Designing a minibinder against a peptide chain release factor-like protein

The binder covers a mixed surface of loops, strands and a short stretch of helix on its target, a peptide chain release factor-like protein from Planctomycetota. Nothing here is measured: every structure and every change in binding is a model's prediction.

Target sequence: MPDETLHPAALSKRELLTQCESRRQRRSGPGGQHRNKVETAVVFTHTPTGIQGEASERRSQEQNRKVALFRLRVNLAIGSRRTIDLAKQEPSELWQARCKNRRIAVNSEHDDFPAVLAEALDVLAACGWDAKEATEFLAFSASQLTKLLQAEPRAFTELNRQREARGLSRLR

Starting binder, 81 residues: METPEERRRRIARRLIDAVREERRSGSPEARRRAREAYEEYHREIKRMSQEEQKALRAELASGGVTPNDLVAISARYLRAR

This is the structural model for those sequences.
Amino acid sequence: MPDETLHPAALSKRELLTQCESRRQRRSGPGGQHRNKVETAVVFTHTPTGIQGEASERRSQEQNRKVALFRLRVNLAIGSRRTIDLAKQEPSELWQARCKNRRIAVNSEHDDFPAVLAEALDVLAACGWDAKEATEFLAFSASQLTKLLQAEPRAFTELNRQREARGLSRLR
Amino acid sequence: METPEERRRRIARRLIDAVREERRSGSPEARRRAREAYEEYHREIKRMSQEEQKALRAELASGGVTPNDLVAISARYLRAR
């Protein structure tokens, strides 16, 4: 039987890593050659989408691995859309746990943030990027939607890019 | 032996054909073949350059296998393990 799939940003870290390749390498490009050969940079590539997350600023490979994976999850949230059937689906258990009194409680550094961000963007896409419909489905306010997306400015940029392509006004 | 382009094309063809067969029949054999084709894709793409990976994904998409299809296939085979 076919199984429903979560957005990659909402997978457990173990499950997500099975969809990824990892590399320990210097970053390529301008200015990349500047350290000794014990560089601890980590790059994850999500093989289904080609989306990457990387980190090189921490002292250990282990710390860079954690940062790179988090960045990958945020990049996946912004760059990959899962189809939502609004008539048959409800907000995720995670959304319901984080959303109380029409407010979503998550900061941009929390481990839950990429999954919450992905869900907000997927619901927006399913609503034709109409904020009113999306916030009604997700049971929070328009100001809270703006706050959530502005916590990751690239997500807010993506929202407005999609709205402009459809002739809708920019938010804010 | 195979050139990089011949390998990429063979991997793409195998996966496209397997996904189409699975969609058509849904049989256990078709699911097994799709799993094997995906496992080869996953293994081989790790050995490719970024340009080659992009080309492979583009060829898969032109054959009707999108990144979202690959995510779904990957998730099914994780759960089958």

At the start, binder helices 2 and 3 meet the target's loop at T47 and strand at E21, while helix 4 lies across target P48, Q19 and P8. Each trial mutates the parent sequence, meaning the best design so far.

Trial 1. Predicted binding by the M48E variant trails that of the parent sequence. Binder M48, in the loop after helix 2, hydrogen bonds to target R23 through its backbone. Glutamate could do the same, so that contact does not explain the loss, and the variant cannot be placed reliably on the target.

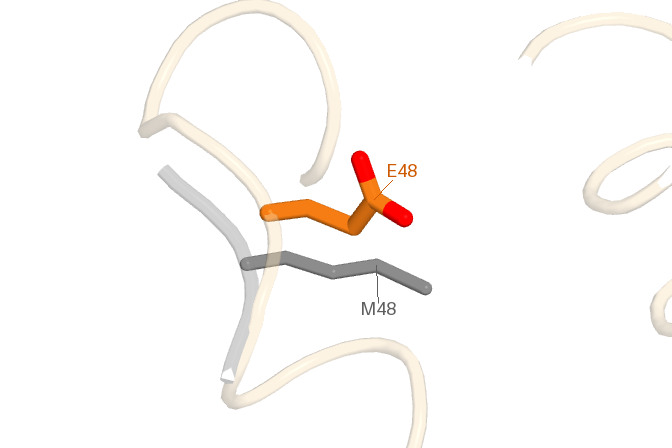
M48E, with the old side chain gray and the new one orange; target residues, blue in other close-ups, are too distant to be drawn. Only one of the repeated predictions is pictured each time, with dashes for its possible hydrogen bonds; the description keeps to bonds found in a majority of the models.

Trial 2. Grafting Y38W and K46T onto the parent sequence loosens its modelled grip. In helix 2, Y38 only grazes target T47 and P48, while K46 rests against target E21 and bonds to target R23 through its backbone. The variant's placement is uncertain, and either the bulkier ring or the shorter threonine could be responsible.

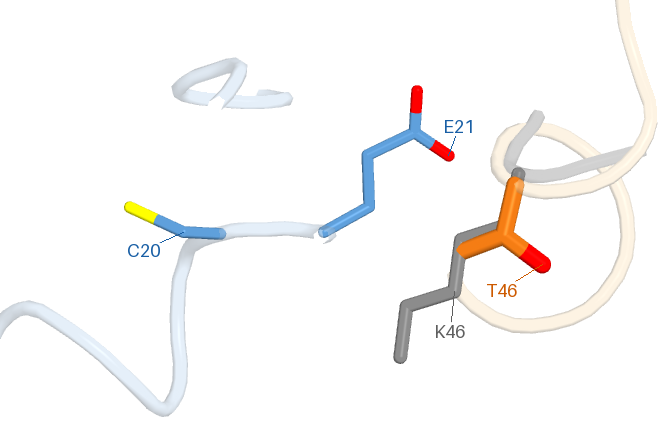
K46T laid onto the parent's pose, with target C20 and E21.

Trial 3. For the Q50N variant, the computed strength of binding stays about the same. In helix 3, Q50 brushes target E21, T45 and Q52, and the shorter asparagine brushes only Q52. Such marginal contacts seem to matter little, and the mutation is not kept.

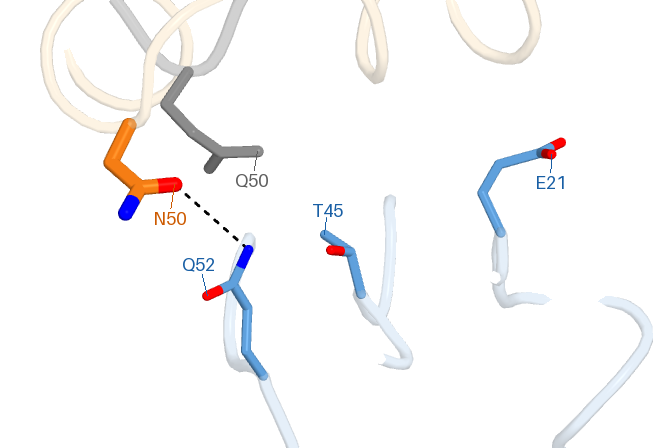
Q50N, with target E21, T45 and Q52.

Trial 4. Compared with the parent sequence, the binder carrying R57W shows a predicted loss of affinity. R57, in helix 3, hydrogen bonds to the backbone of target T47 and lies against target T49. No dependable complex emerges with tryptophan, whose rigid ring probably cannot reproduce arginine's reach to that backbone.

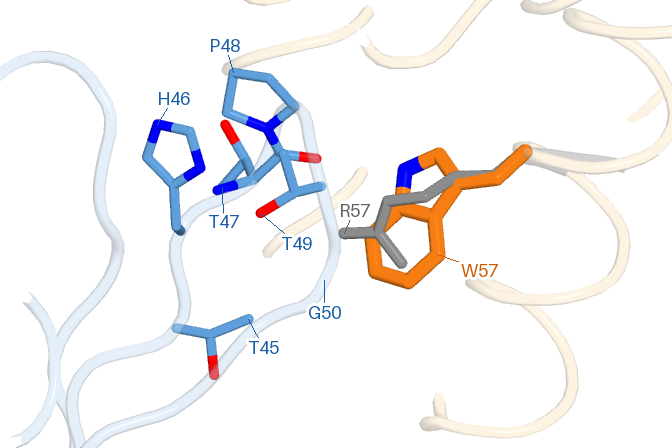
R57W laid onto the parent's pose, with target T45 through G50.

Trial 5. Binding by the variant with P67S and L70Q is predicted to fall short of the parent's. In helix 4, P67 sits against target T49 and L70 against target P48. Polar replacements may weaken this nonpolar packing, but their contacts are unresolved and their effects cannot be separated.

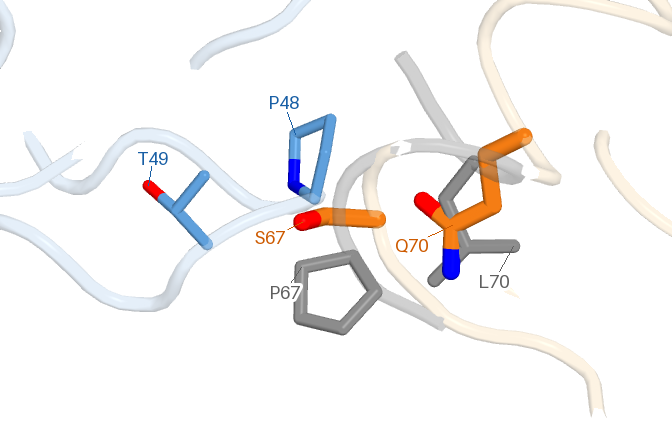
P67S and L70Q laid onto the parent's pose, with target P48 and T49.

Trial 6. Introducing R57Y weakens the binder's expected hold. The variant has no trustworthy placement. Tyrosine can donate a hydrogen bond, so the result suggests that arginine's bond to the target T47 backbone also depends on flexibility or charge.

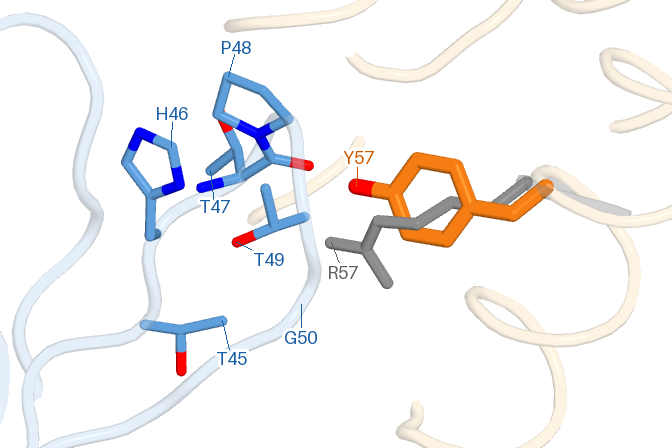
R57Y laid onto the parent's pose, with target T45 through G50.

Trial 7. For the A72D variant, predicted binding grows much stronger. Alanine at this helix 4 position scarcely reaches target T5, whereas aspartate forms a salt bridge with target R82. That arginine also gains hydrogen bonds from binder N68 and packing from binder V71, so the complementary charge may hold it where neighbors can engage it. A72D joins the parent sequence.

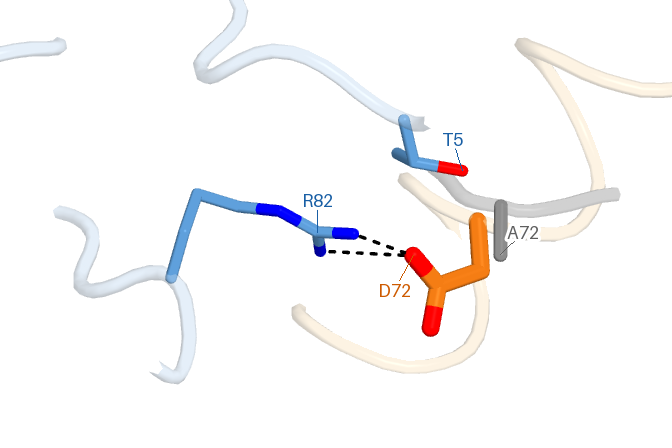
A72D, with target T5 and R82.

Trial 8. Against the new parent sequence, S74Q brings a large loss of computed affinity. S74, in helix 4, fits against target Q19. The longer glutamine may crowd this spot, although the variant's structure is too uncertain to confirm it.

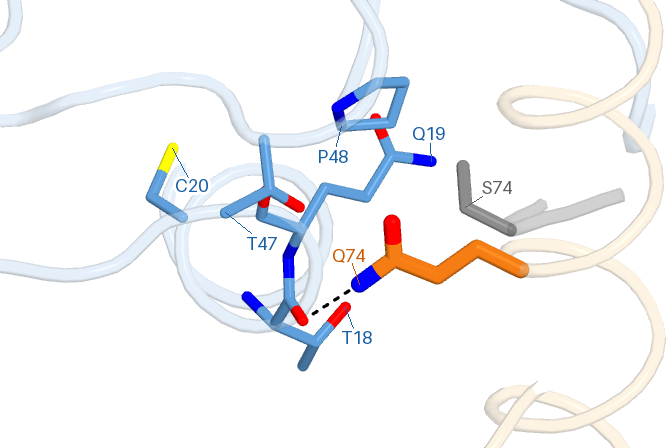
S74Q, with target T18, Q19, C20, T47 and P48.

Trial 9. Modelled binding by the R76N variant lags far behind the parent's. R76, in helix 4, has no lasting target contact, and the variant finds no reliable position, so contacts offer no explanation. Asparagine's poor helix propensity is one possibility.

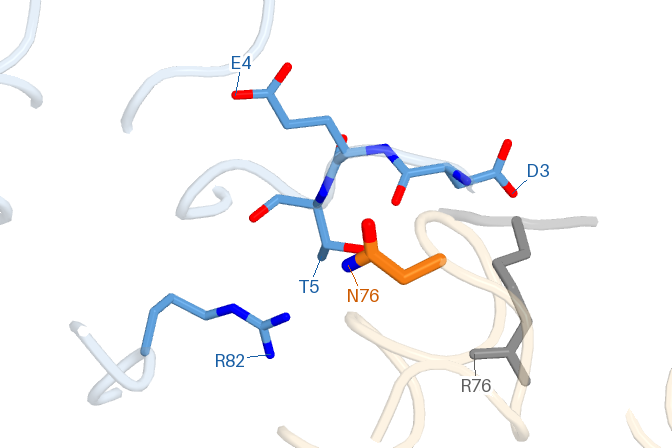
R76N laid onto the parent's pose, with target D3, E4, T5 and R82.

Trial 10. Grafting V71Y onto the parent sequence greatly improves its predicted grip. In helix 4, valine contacts target P8, P48 and R82. Tyrosine spreads across target T5, P8, L11, Q19, H46 and R82, and hydrogen bonds to the backbone of target L6. A broad ring with a polar tip apparently fills space that valine leaves open. V71Y is carried forward.

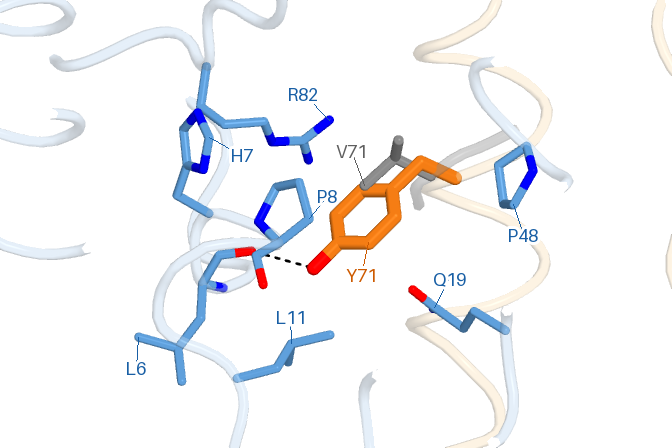
V71Y, with target L6, H7, P8, L11, Q19, P48 and R82.

Trial 11. With E22L and Y41F together, computed binding persists at about the parent's level. Binder position 22, in helix 1, has no steady target contact in either form. In helix 2, F41 still leans on target T47 but lacks the hydroxyl that bonded to its backbone. Binder Y71 gains packing with target P48 and binder L78 with target Q19, while binder I45 leaves T47. These changes may offset one another, and the pair is not kept.

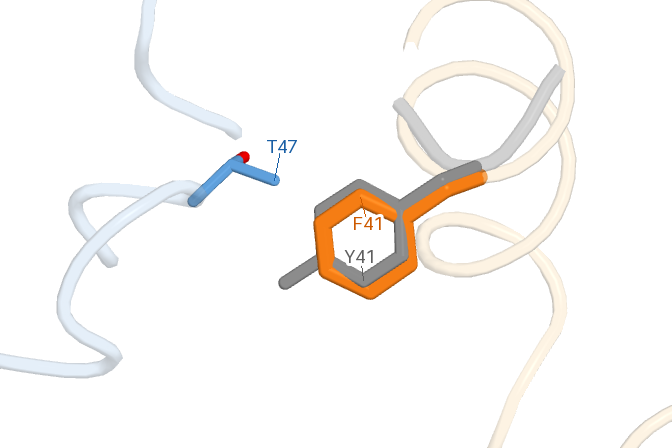
Y41F, with target T47.

Trial 12. Relative to the parent sequence, the binder carrying S74A shows a steep drop in predicted affinity. Serine here hydrogen bonds to target Q19, while alanine only skims target Q19 and P48. Binder L78 also trades target E15 for Q19. Since glutamine fares badly too, the position seems to need both small size and a hydroxyl.

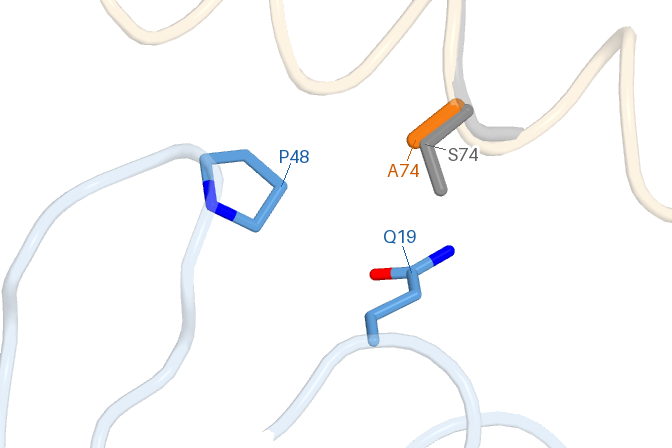
S74A, with target Q19 and P48.

Trial 13. Expected binding by the R57N variant falls far below the parent's. Arginine bonds to the target T47 backbone and now rests on target G50; asparagine bonds to the G50 backbone instead, and the binder shifts. Binder K46 gains contact with target R23, and binder Q50 with target V43 and E54, but binder H42 loses target T18 and Q19, and binder Q53 loses target E21. A shorter donor apparently cannot preserve the original alignment.

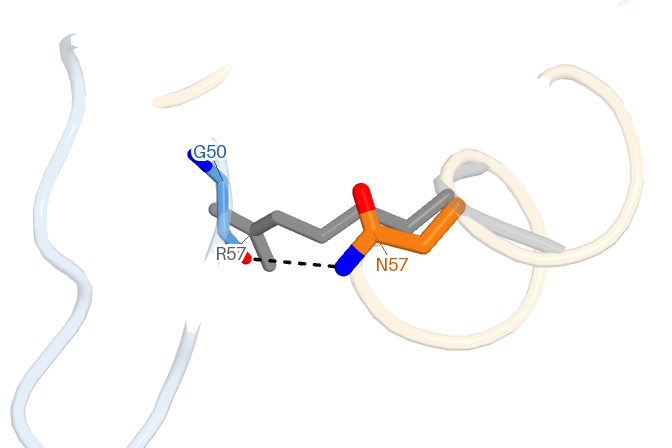
R57N, with the old binder laid onto the new pose beside target G50.

Trial 14. Adding Y41F and A80R to the parent sequence tightens its modelled grip. F41 again keeps its packing on target T47 and gives up the hydrogen bond. Position 80, in the binder's terminal loop, makes no stable contact before or after. Binder Y71 picks up target P48 and binder A75 picks up target T5, while binder I45 leaves T47. The contrast with trial 11 hints at a role for R80, but neither mutation is tested alone, and the contacts do not clearly explain the gain. Both are kept.

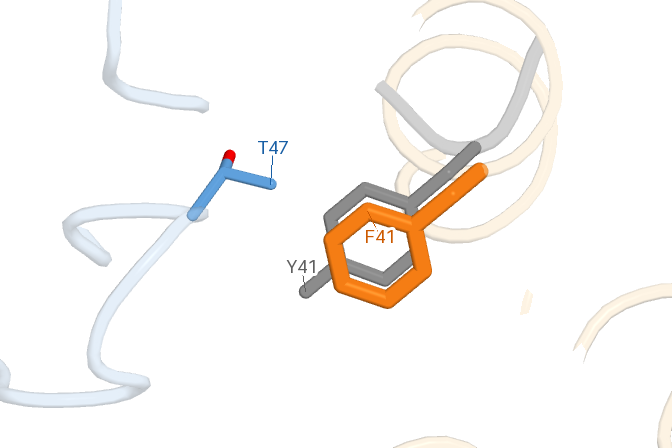
Y41F beside target T47.

Trial 15. For the R57G variant, predicted binding strength shrinks sharply. Glycine has no side chain to reach target T47 or G50 and may also destabilize helix 3. No credible bound arrangement results.

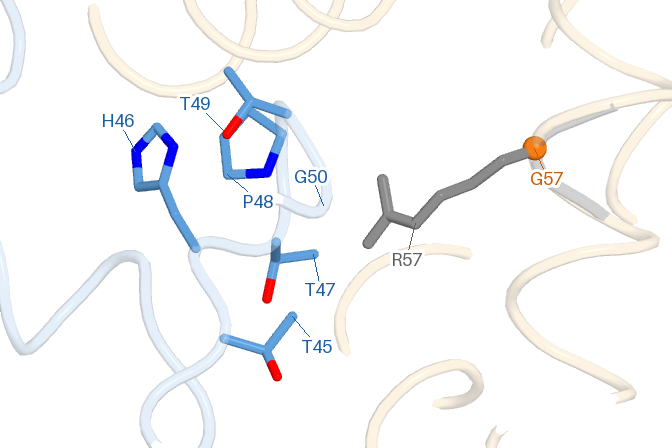
R57G laid onto the parent's pose, with target T45 through G50.

Trial 16. Compared with the parent sequence, the binder carrying H42W and Y71E shows a large predicted loss of affinity. H42, in helix 2, nestles against target Q19 and T47 and hydrogen bonds to the latter, while Y71 covers the patch around target P8. Tryptophan may be too bulky, and glutamate puts a charge where a ring lay. The variant's contacts are uncertain, and neither mutation can be singled out.

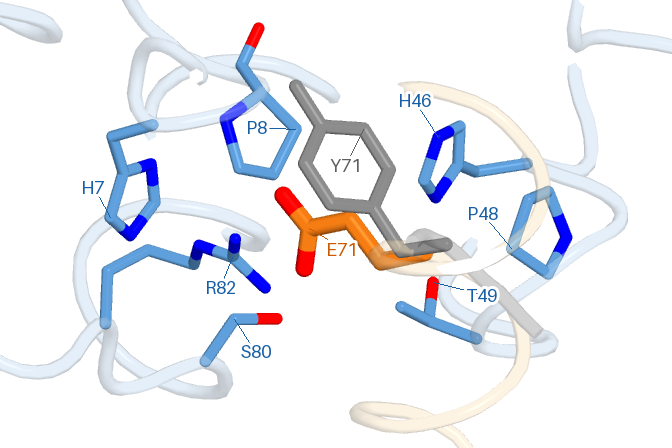
Y71E laid onto the parent's pose, with target residues including P8, H46, P48 and R82.

The best design is that of trial 14, which carries Y41F, V71Y, A72D and A80R. Its interface is modelled with confidence, and it is predicted to bind far better than the starting design.

Final binder: METPEERRRRIARRLIDAVREERRSGSPEARRRAREAYEEFHREIKRMSQEEQKALRAELASGGVTPNDLYDISARYLRRR

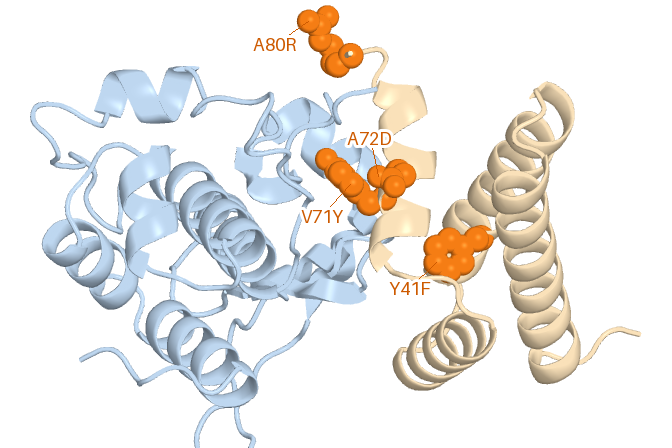
The final complex, with the target pale blue, the binder pale orange and the mutated side chains as orange spheres.

For this target, the predictions favor a helix 4 that offers tyrosine at 71 to the patch around target P8 and the L6 backbone, aspartate at 72 to target R82, and a small hydroxyl side chain at 74 to target Q19. Along the target's T47 loop, they favor arginine at binder position 57 over every replacement tried, and accept phenylalanine at 41. Paired mutations give less direct support for keeping binder H42, K46, P67 and L70, and for arginine at 80. The predictions argue against aromatic or short residues at binder position 57, against enlarging S74 or removing its hydroxyl, and against assuming that residues with little side-chain contact, such as binder M48 and R76, are free to change.